Substitutions in a minibinder against ComE operon protein 2

The starting design is a 63-residue minibinder with three helices, the second and third of which lie against its target, ComE operon protein 2.

Target sequence (possibly a single domain): MERIQWKEYFMAQSQLLALRSTCTRLSVGATIVKDNRIIAGGYNGSVSGEVHCIDAGCYVEDGHCIRTIHAEMNALLQCAKMGVSTEGAHIYVTHFPCIHCTKSLIQAGIKKIYYAEDYKNHPYAVELLAKNEIETEKIDFNPQHVAHYFEQM

Starting binder: GEEEEIREILREVKRRLEEADDPEIKEMASDFLSAVEDNFRRGRISRETFRRYLRAALELLEQ

Modelled complex:
Amino acid sequence: MERIQWKEYFMAQSQLLALRSTCTRLSVGATIVKDNRIIAGGYNGSVSGEVHCIDAGCYVEDGHCIRTIHAEMNALLQCAKMGVSTEGAHIYVTHFPCIHCTKSLIQAGIKKIYYAEDYKNHPYAVELLAKNEIETEKIDFNPQHVAHYFEQM
Amino acid sequence: GEEEEIREILREVKRRLEEADDPEIKEMASDFLSAVEDNFRRGRISRETFRRYLRAALELLEQ
């Protein structure tokens, strides 16, 4: 049997976390990984049935962030609560992070960002990641491929 | 120096936290700040990690 590779494994974990999302527009999951260990995970929370930050309001240009708890920030919060450093860690997130989360991840010392889906990909966020030499990698994630591993157990 | 820089960042985080309008951002940032301060005070995270997390909180609270 073929062994699931680390990248697919960690992205699958983030996809599972996204299934817990309470957002009515977009389900996001994130997993922070250090030394091939998951040190935190998170999913985005929705607090209303209205138009949400994920789709329209993760712009920092207007100075407003609409009521959304981002998966990436929830994962960082877990690290802070456990007293674990994120310096040099990787993050696997289901969707490209908004500019707000991008800045926070940079400051937290995240070294590489894996993402499965493009999502607005704010030009300034892309620029900041390149400028700070933070690697990004889009993973072509296929949930049917993951399901196949379970069928062969 | 570094100690004074950290104090200035912490002061700014607290100021932005009090001015934050979004109650969920405010609650999350408050919990984050509490956790970070407590773990630093108890010696569980380094000064550099403390500074990085404080800066992450600033970005979360950017208006």
């Amino acid at each position: 049997m073929e062994r699931i590779q680390w990248k697919e494994y960690f992205m699958a974990q983030s996809q599972l976390l996204a299934l817990r999302s309470t957002c009515t527009r977009l389900s996001v999951g994130a997993t922070i990984v250090k030394d091939n260990r998951i040190i935190a995970g998170g999913y985005n929370g929705s607090v209303s049935g209205e138009v949400h930050c994920i789709d329209a309001g993760c712009y920092v240009e207007d100075g407003h962030c609409i009521r959304t708890i981002h998966a990436e920030m929830n994962a960082l919060l877990q690290c802070a609560k456990m007293g674990v450093s994120t310096e040099g860690a990787h993050i696997y997130v289901t969707h490209f992070p908004c500019i707000h989360c991008t800045k926070s991840l940079i400051q937290a010392g995240i070294k590489k960002i894996y993402y499965a889906e493009d999502y607005k990909n704010h030009p300034y966020a892309v620029e900041l990641l390149a400028k700070n030499e933070i690697e990004t990698e889009k993973i072509d994630f296929n949930p049917q491929h993951v399901a196949h591993y379970f069928e062969q157990m | 120096g570094e100690e004074e820089e950290i104090r200035e960042i912490l002061r700014e985080v607290k100021r932005r936290l009090e001015e934050a309008d979004d109650p969920e951002i405010k609650e999350m940032a408050s919990d984050f700040l509490s956790a970070v301060e407590d773990n630093f005070r108890r010696g569980r995270i380094s000064r550099e990690t403390f500074r990085r997390y404080l800066r992450a909180a600033l970005e979360l609270l950017e208006q």

From helix 2, binder M28, F32 and A35 cover a largely hydrophobic stretch of the target that includes I69, M73, L76, L77 and A80. Helix 3 crosses more polar ground, with binder R52 forming a salt bridge to target E87. Just beyond that helix, binder E62 pairs with target K103.

All structures and outcomes here come from computation, and no affinity has been measured. Each mutant is made from, and compared with, the best design so far, called the template.

1. E48→R outperforms the starting design in silico by a wide margin. The helix 3 glutamate has no lasting contact with the target, whereas arginine reaches target E87 and forms a salt bridge. Giving that carboxylate a second positive partner, alongside binder R52, probably explains the gain. R48 enters the template.

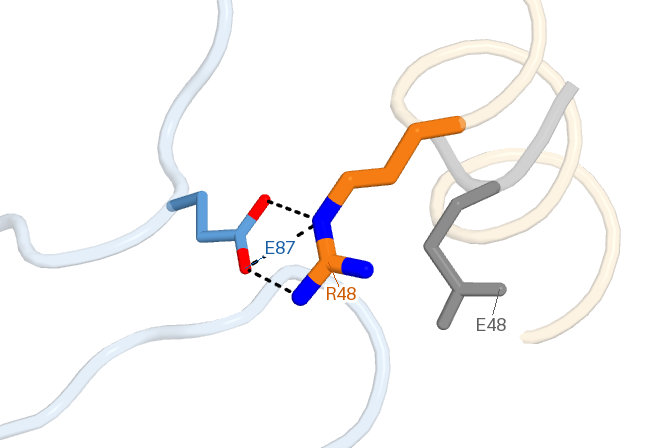
E48→R beside target E87, with the old side chain in gray, the new one in orange and target residues in blue. In every panel, a dashed line is a polar contact in that particular model; the text follows the consensus of the predictions, so the two can differ.

2. With E59→K, the modelled interface deteriorates sharply. In the template this helix 3 glutamate lies against target K103 and Q107, but the mutant cannot be placed reliably. Repulsion between the new lysine and K103 is a plausible cause. E59 stays.

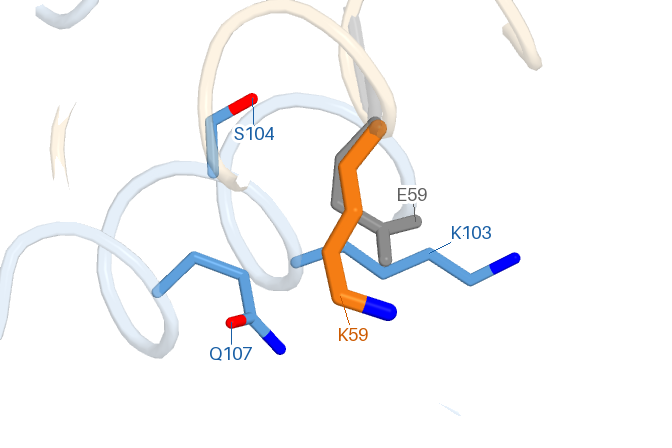
E59→K overlaid on the template's pose, with target K103, S104 and Q107.

3. R55→F underperforms badly in silico and is dropped. Both side chains touch target Q107 from helix 3, so the contacts do not explain the loss. A flexible, charged residue may suit this polar neighbour better than a ring.

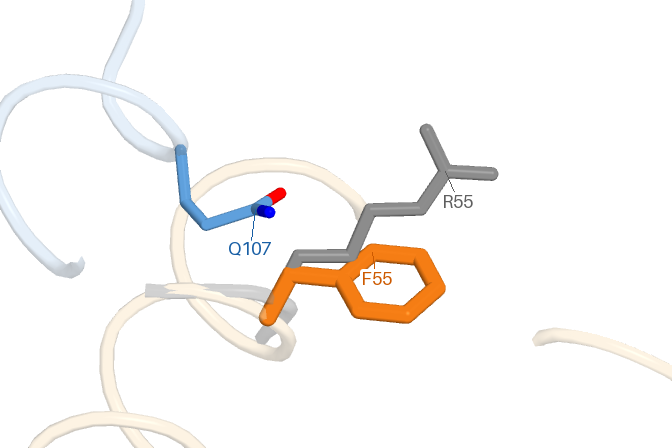
R55→F next to target Q107.

4. M28→F + Q63→N improves the modelled interface. On helix 2, phenylalanine keeps the methionine's contacts with target I69 and M73 and adds N74 and L77. At the C-terminus, asparagine gives up the glutamine's contact with target H100. Binder Y53 also gains target A80 while losing a hydrogen bond to the T86 backbone. Fuller coverage of the hydrophobic patch is the likely benefit, though the substitutions are not tested separately. Both are carried forward.

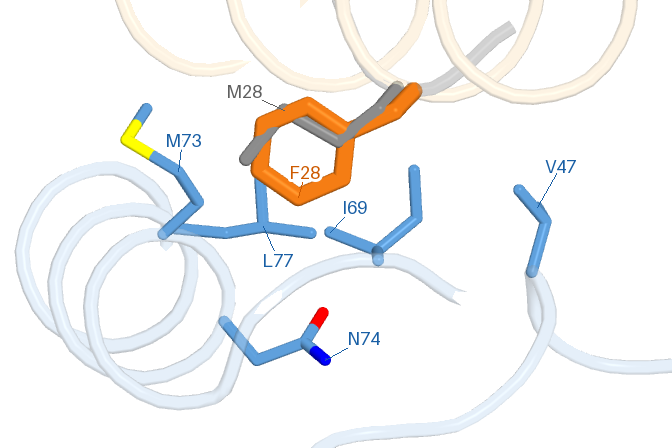
M28→F among target V47, I69, M73, N74 and L77.

5. E24→H falls far short of the template in silico. The helix 2 glutamate hydrogen-bonds to the backbone of target V47 and rests against R67, although it sits near the like charge of E50. Histidine keeps only the R67 contact, suggesting that the hydrogen bond is worth more than relief from repulsion. E24 is retained.

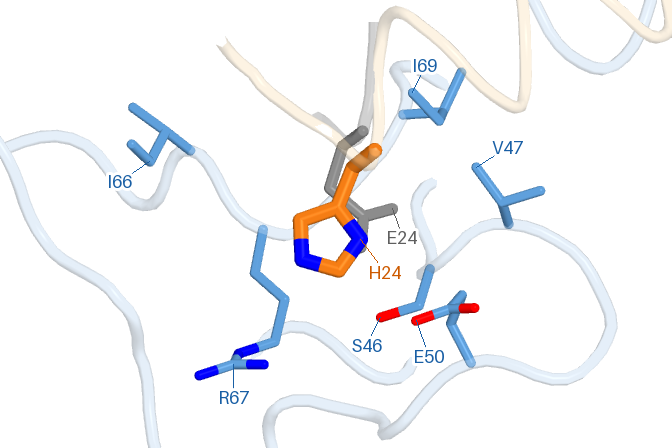
E24→H with target V47, E50 and R67 nearby.

6. D22→E leaves the modelled interface about level. The aspartate, in the loop before helix 2, only grazes target I66, and the longer glutamate finds no regular partner. This position appears peripheral, and the template is unchanged.

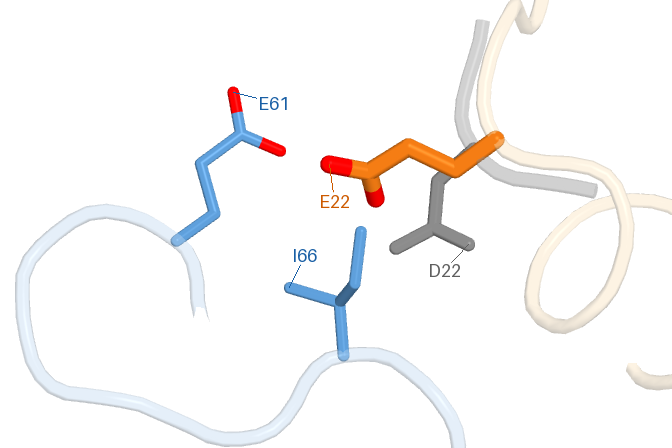
D22→E near target E61 and I66.

7. E24→H + V36→A underperforms heavily in silico and is discarded. Histidine now touches target V47 and E50 but again lacks the backbone hydrogen bond. Further along helix 2, alanine loses the valine's marginal contact with target A80, while binder Y53 picks up C79. Since E24→H alone causes a large loss, we learn little about position 36.

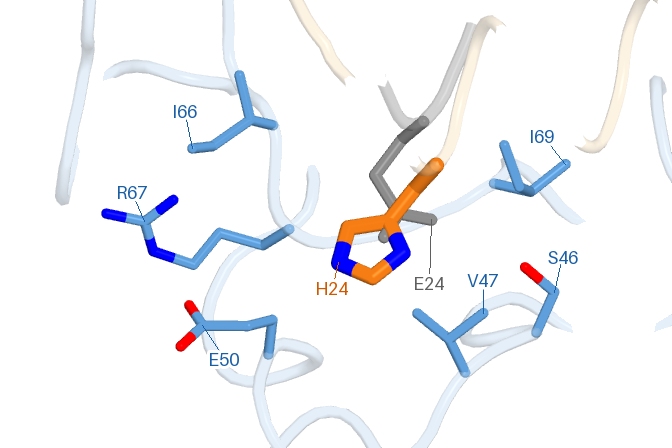
E24→H in the double mutant, with target V47, E50 and R67.

8. R44→K performs much like the template in silico. In the loop between helices 2 and 3, arginine brushes target G83, whereas lysine hydrogen-bonds to the backbone of M82. The charge is conserved and the new bond brings no evident advantage, so R44 remains for the next mutant.

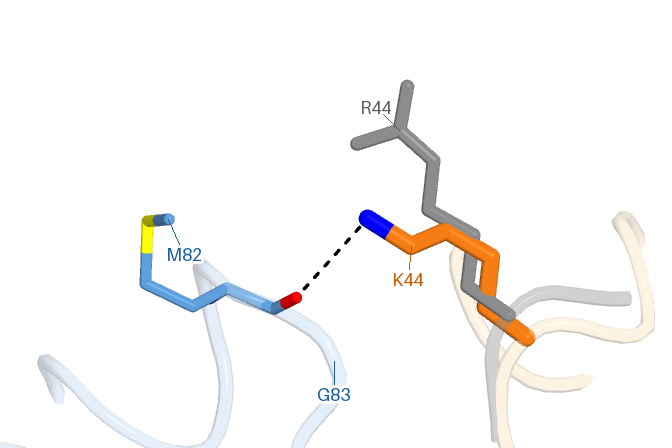
R44→K beside target M82 and G83.

9. The modelled interface deteriorates greatly with F28→V. Valine holds on to target I69 but loses M73, N74 and L77, and binder Y53 trades its A80 contact back for the T86 hydrogen bond. A short, branched side chain seems unable to span the patch that the ring covers. F28 stays.

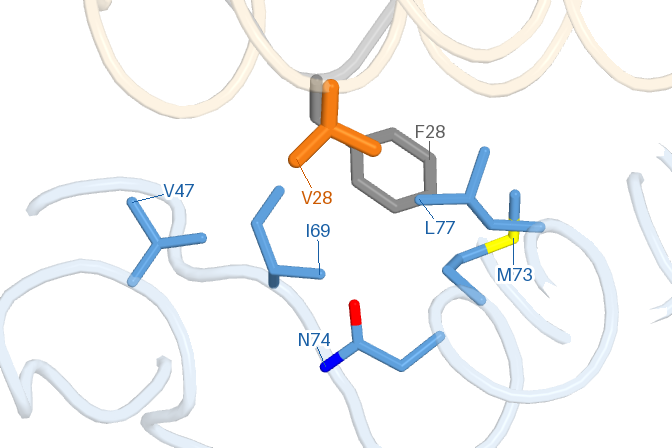
F28→V facing target I69, M73, N74 and L77.

10. E27→F + I45→L underperforms by a large margin in silico and is not kept. On helix 2, phenylalanine preserves the contact with target V47 and removes a negative charge near E50. In the following loop, leucine meets target G83 just as isoleucine does. These contacts neither explain the loss nor show which substitution causes it.

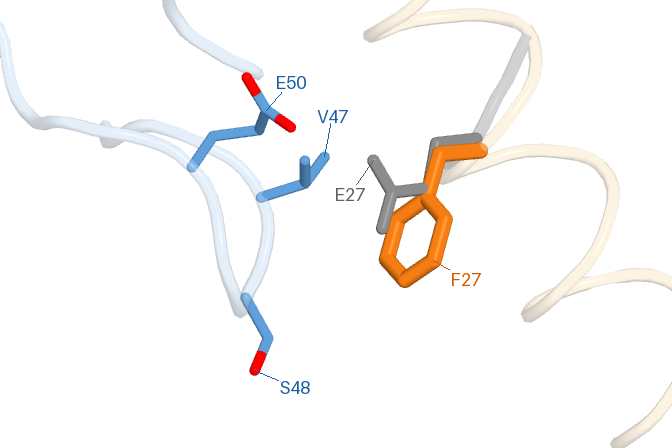
E27→F near target V47, S48 and E50.

11. For I25→F + R52→Q, the modelled interface deteriorates severely. Phenylalanine firms up a slight helix 2 contact with target I69. On helix 3, glutamine replaces the salt bridge to target E87 with a hydrogen bond, and loses both the bond to the Q107 backbone and the contacts with A108 and G109. Binder R48 also nestles less closely against E87, while Y53 gains target C79. Losing the arginine's network is the likelier cause, though this is not isolated. Neither substitution is kept.

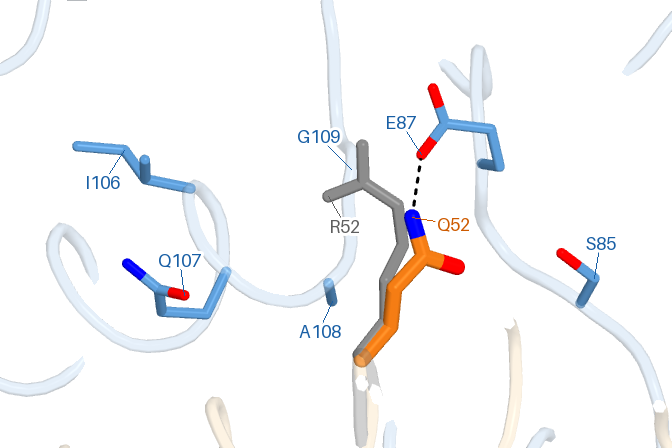
R52→Q with target E87, Q107, A108 and G109.

12. F28→L + R52→Y also underperforms drastically in silico and is set aside. No dependable binding mode emerges, so new contacts cannot be read. Leucine offers less surface to the patch around target M73, and tyrosine cannot form a salt bridge with target E87. Either could be responsible.

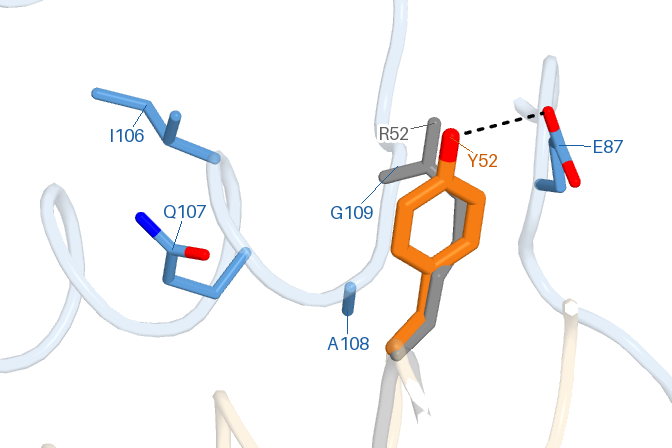
R52→Y with target E87, Q107, A108 and G109.

13. E62→L makes the modelled interface deteriorate steeply. The glutamate in the C-terminal tail pairs with target K103, which leucine cannot do, and the mutant's placement becomes uncertain. That salt bridge appears to matter despite lying so near the chain end. E62 is retained.

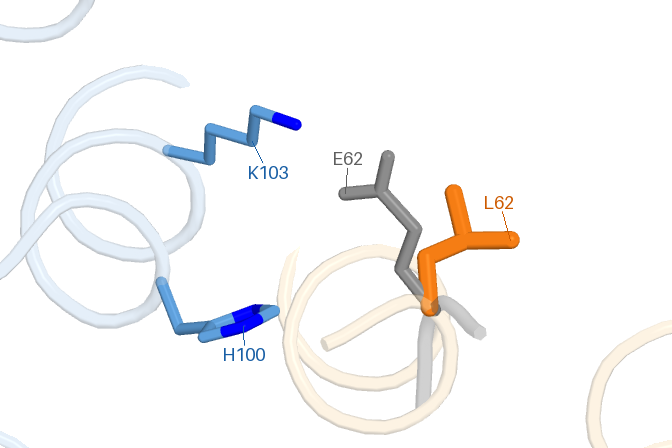
E62→L overlaid on the template's pose, with target H100 and K103.

14. R44→Q + R55→Q comes out far below the template in silico and is dropped. The loop arginine skims target G83 and the helix 3 arginine leans on Q107, but the mutant has no trustworthy pose. It loses two positive charges. Mutant 3 makes position 55 a suspect, without clearing position 44.

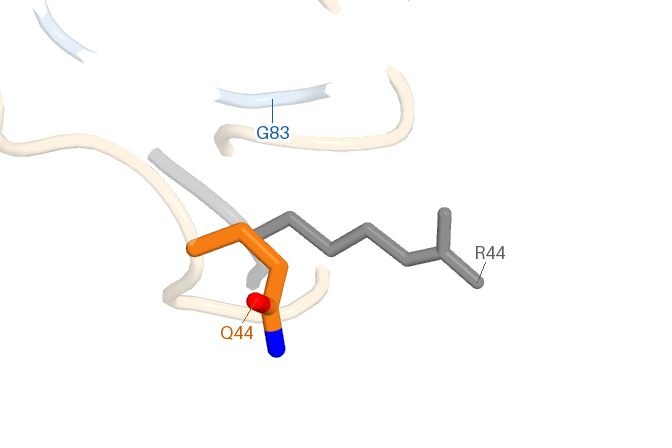
R44→Q beside target G83.

15. With E24→L + F32→M, the modelled interface deteriorates profoundly, and the template stands. The binder's position is unresolved, but both helix 2 substitutions could do harm. Leucine's side chain cannot hydrogen-bond to the backbone of target V47, and methionine removes the ring that covers target L76, L77 and A80.

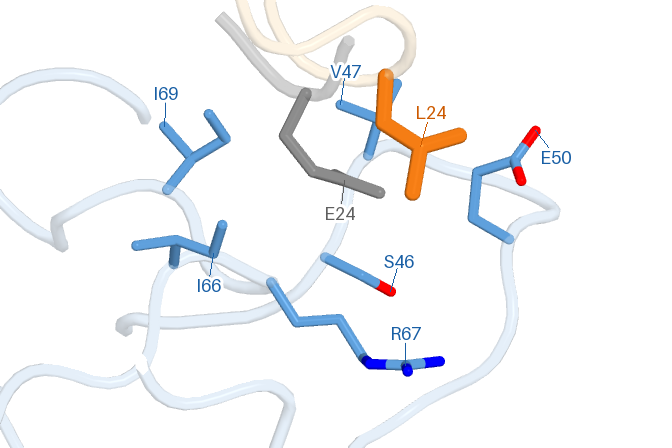
E24→L overlaid on the template's pose, with target V47, E50 and R67.

16. I25→Q + F28→L strongly underperforms in silico and is not adopted. Glutamine loses the isoleucine's light touch on target I69. Leucine, a turn along helix 2, reaches target I69 and L77 but misses M73 and N74. This fits the need for bulk suggested by valine, although position 25 may contribute.

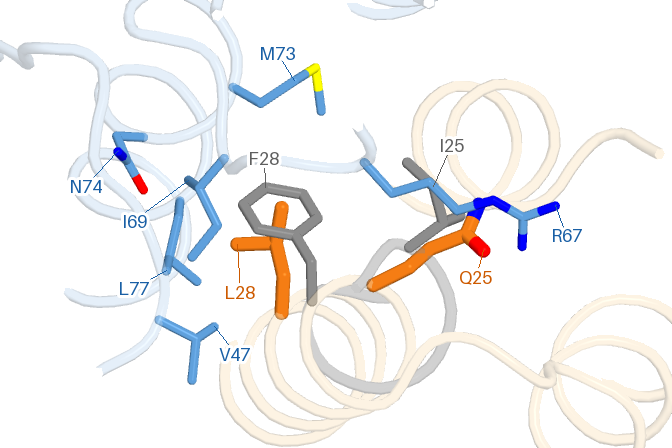
F28→L and I25→Q with target R67, I69, M73, N74 and L77.

17. R44→K + L60→F outperforms the template in silico. The loop lysine makes only glancing contact with target M82 and G83. Near the end of helix 3, phenylalanine lies against target M73 as leucine does, and its backbone gains a hydrogen bond to target S104. Because R44→K alone is neutral, the credit probably belongs to F60, whose ring may seat the helix more snugly. Both substitutions join the template.

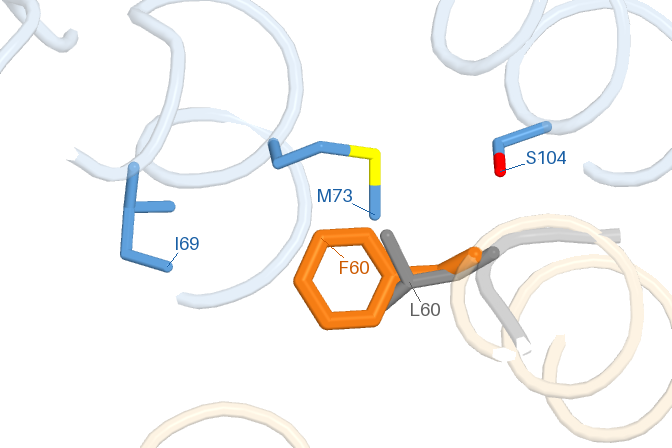
L60→F with target I69, M73 and S104.

18. E24→Q + R52→M underperforms in silico, so the template is unchanged. Glutamine preserves the contact with target S46 and the hydrogen bond to the V47 backbone. Methionine still touches target E87 and A108 but loses the salt bridge, the Q107 backbone bond and G109. Binder N63 meanwhile gains target H100. The contacts point to position 52, though losing the charge at 24 may also count.

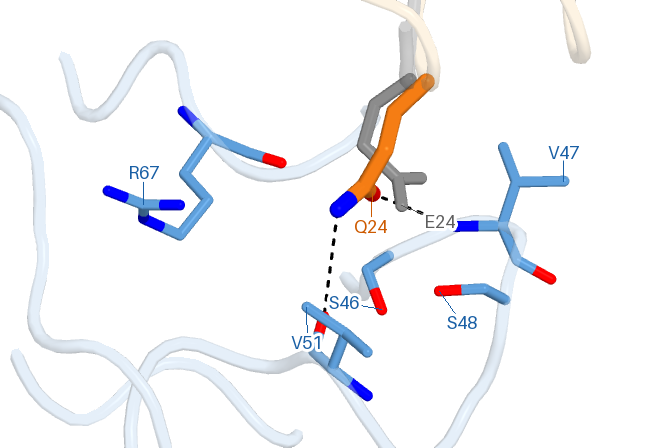
E24→Q with target S46, V47 and R67.

19. I6→L + Y53→F neither improves nor worsens the modelled interface appreciably, and is not kept. Position 6, on helix 1, makes no persistent target contact with either residue. On helix 3, phenylalanine loses the tyrosine's hydrogen bond to the backbone of target V84, but keeps A80 and T86 and adds C79. The hydroxyl seems dispensable here, perhaps offset by the extra packing.

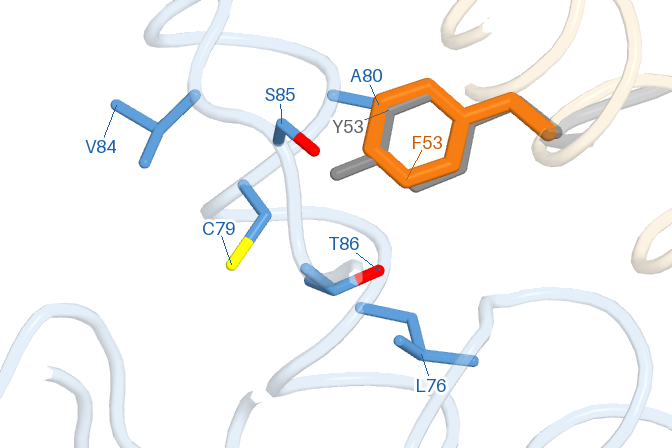
Y53→F with target C79, A80, V84 and T86.

The best design overall is mutant 17, which carries M28→F + R44→K + E48→R + L60→F + Q63→N. It far outperforms the starting design in silico, and its interface is predicted with confidence.

Final binder: GEEEEIREILREVKRRLEEADDPEIKEFASDFLSAVEDNFRRGKISRRTFRRYLRAALEFLEN

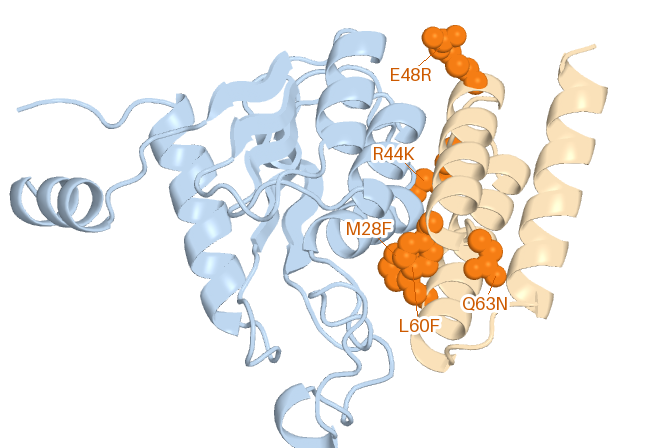
The final complex, with the target in pale blue, the binder in pale orange and side chains that differ from the start as orange spheres.

For this target, the predictions favor an aromatic centre bordered by matched charges. Binder F28, F32 and F60 cover the surface formed by target I69, M73, L76, L77 and A80, with the clearest evidence for a large ring at 28. Position 53 appears to accept tyrosine or phenylalanine. Arginines at binder 48 and 52 suit target E87, while glutamates at 59 and 62 suit target K103. The predictions also favor glutamate at 24, bonded to the backbone of target V47, and arginine at 55 beside target Q107.

They argue against shrinking residue 28, placing a positive charge at 59, putting histidine at 24 or phenylalanine at 55, and giving up the salt bridges at 52 or 62. Conservative changes at binder 6, 22 and 44 make little predicted difference.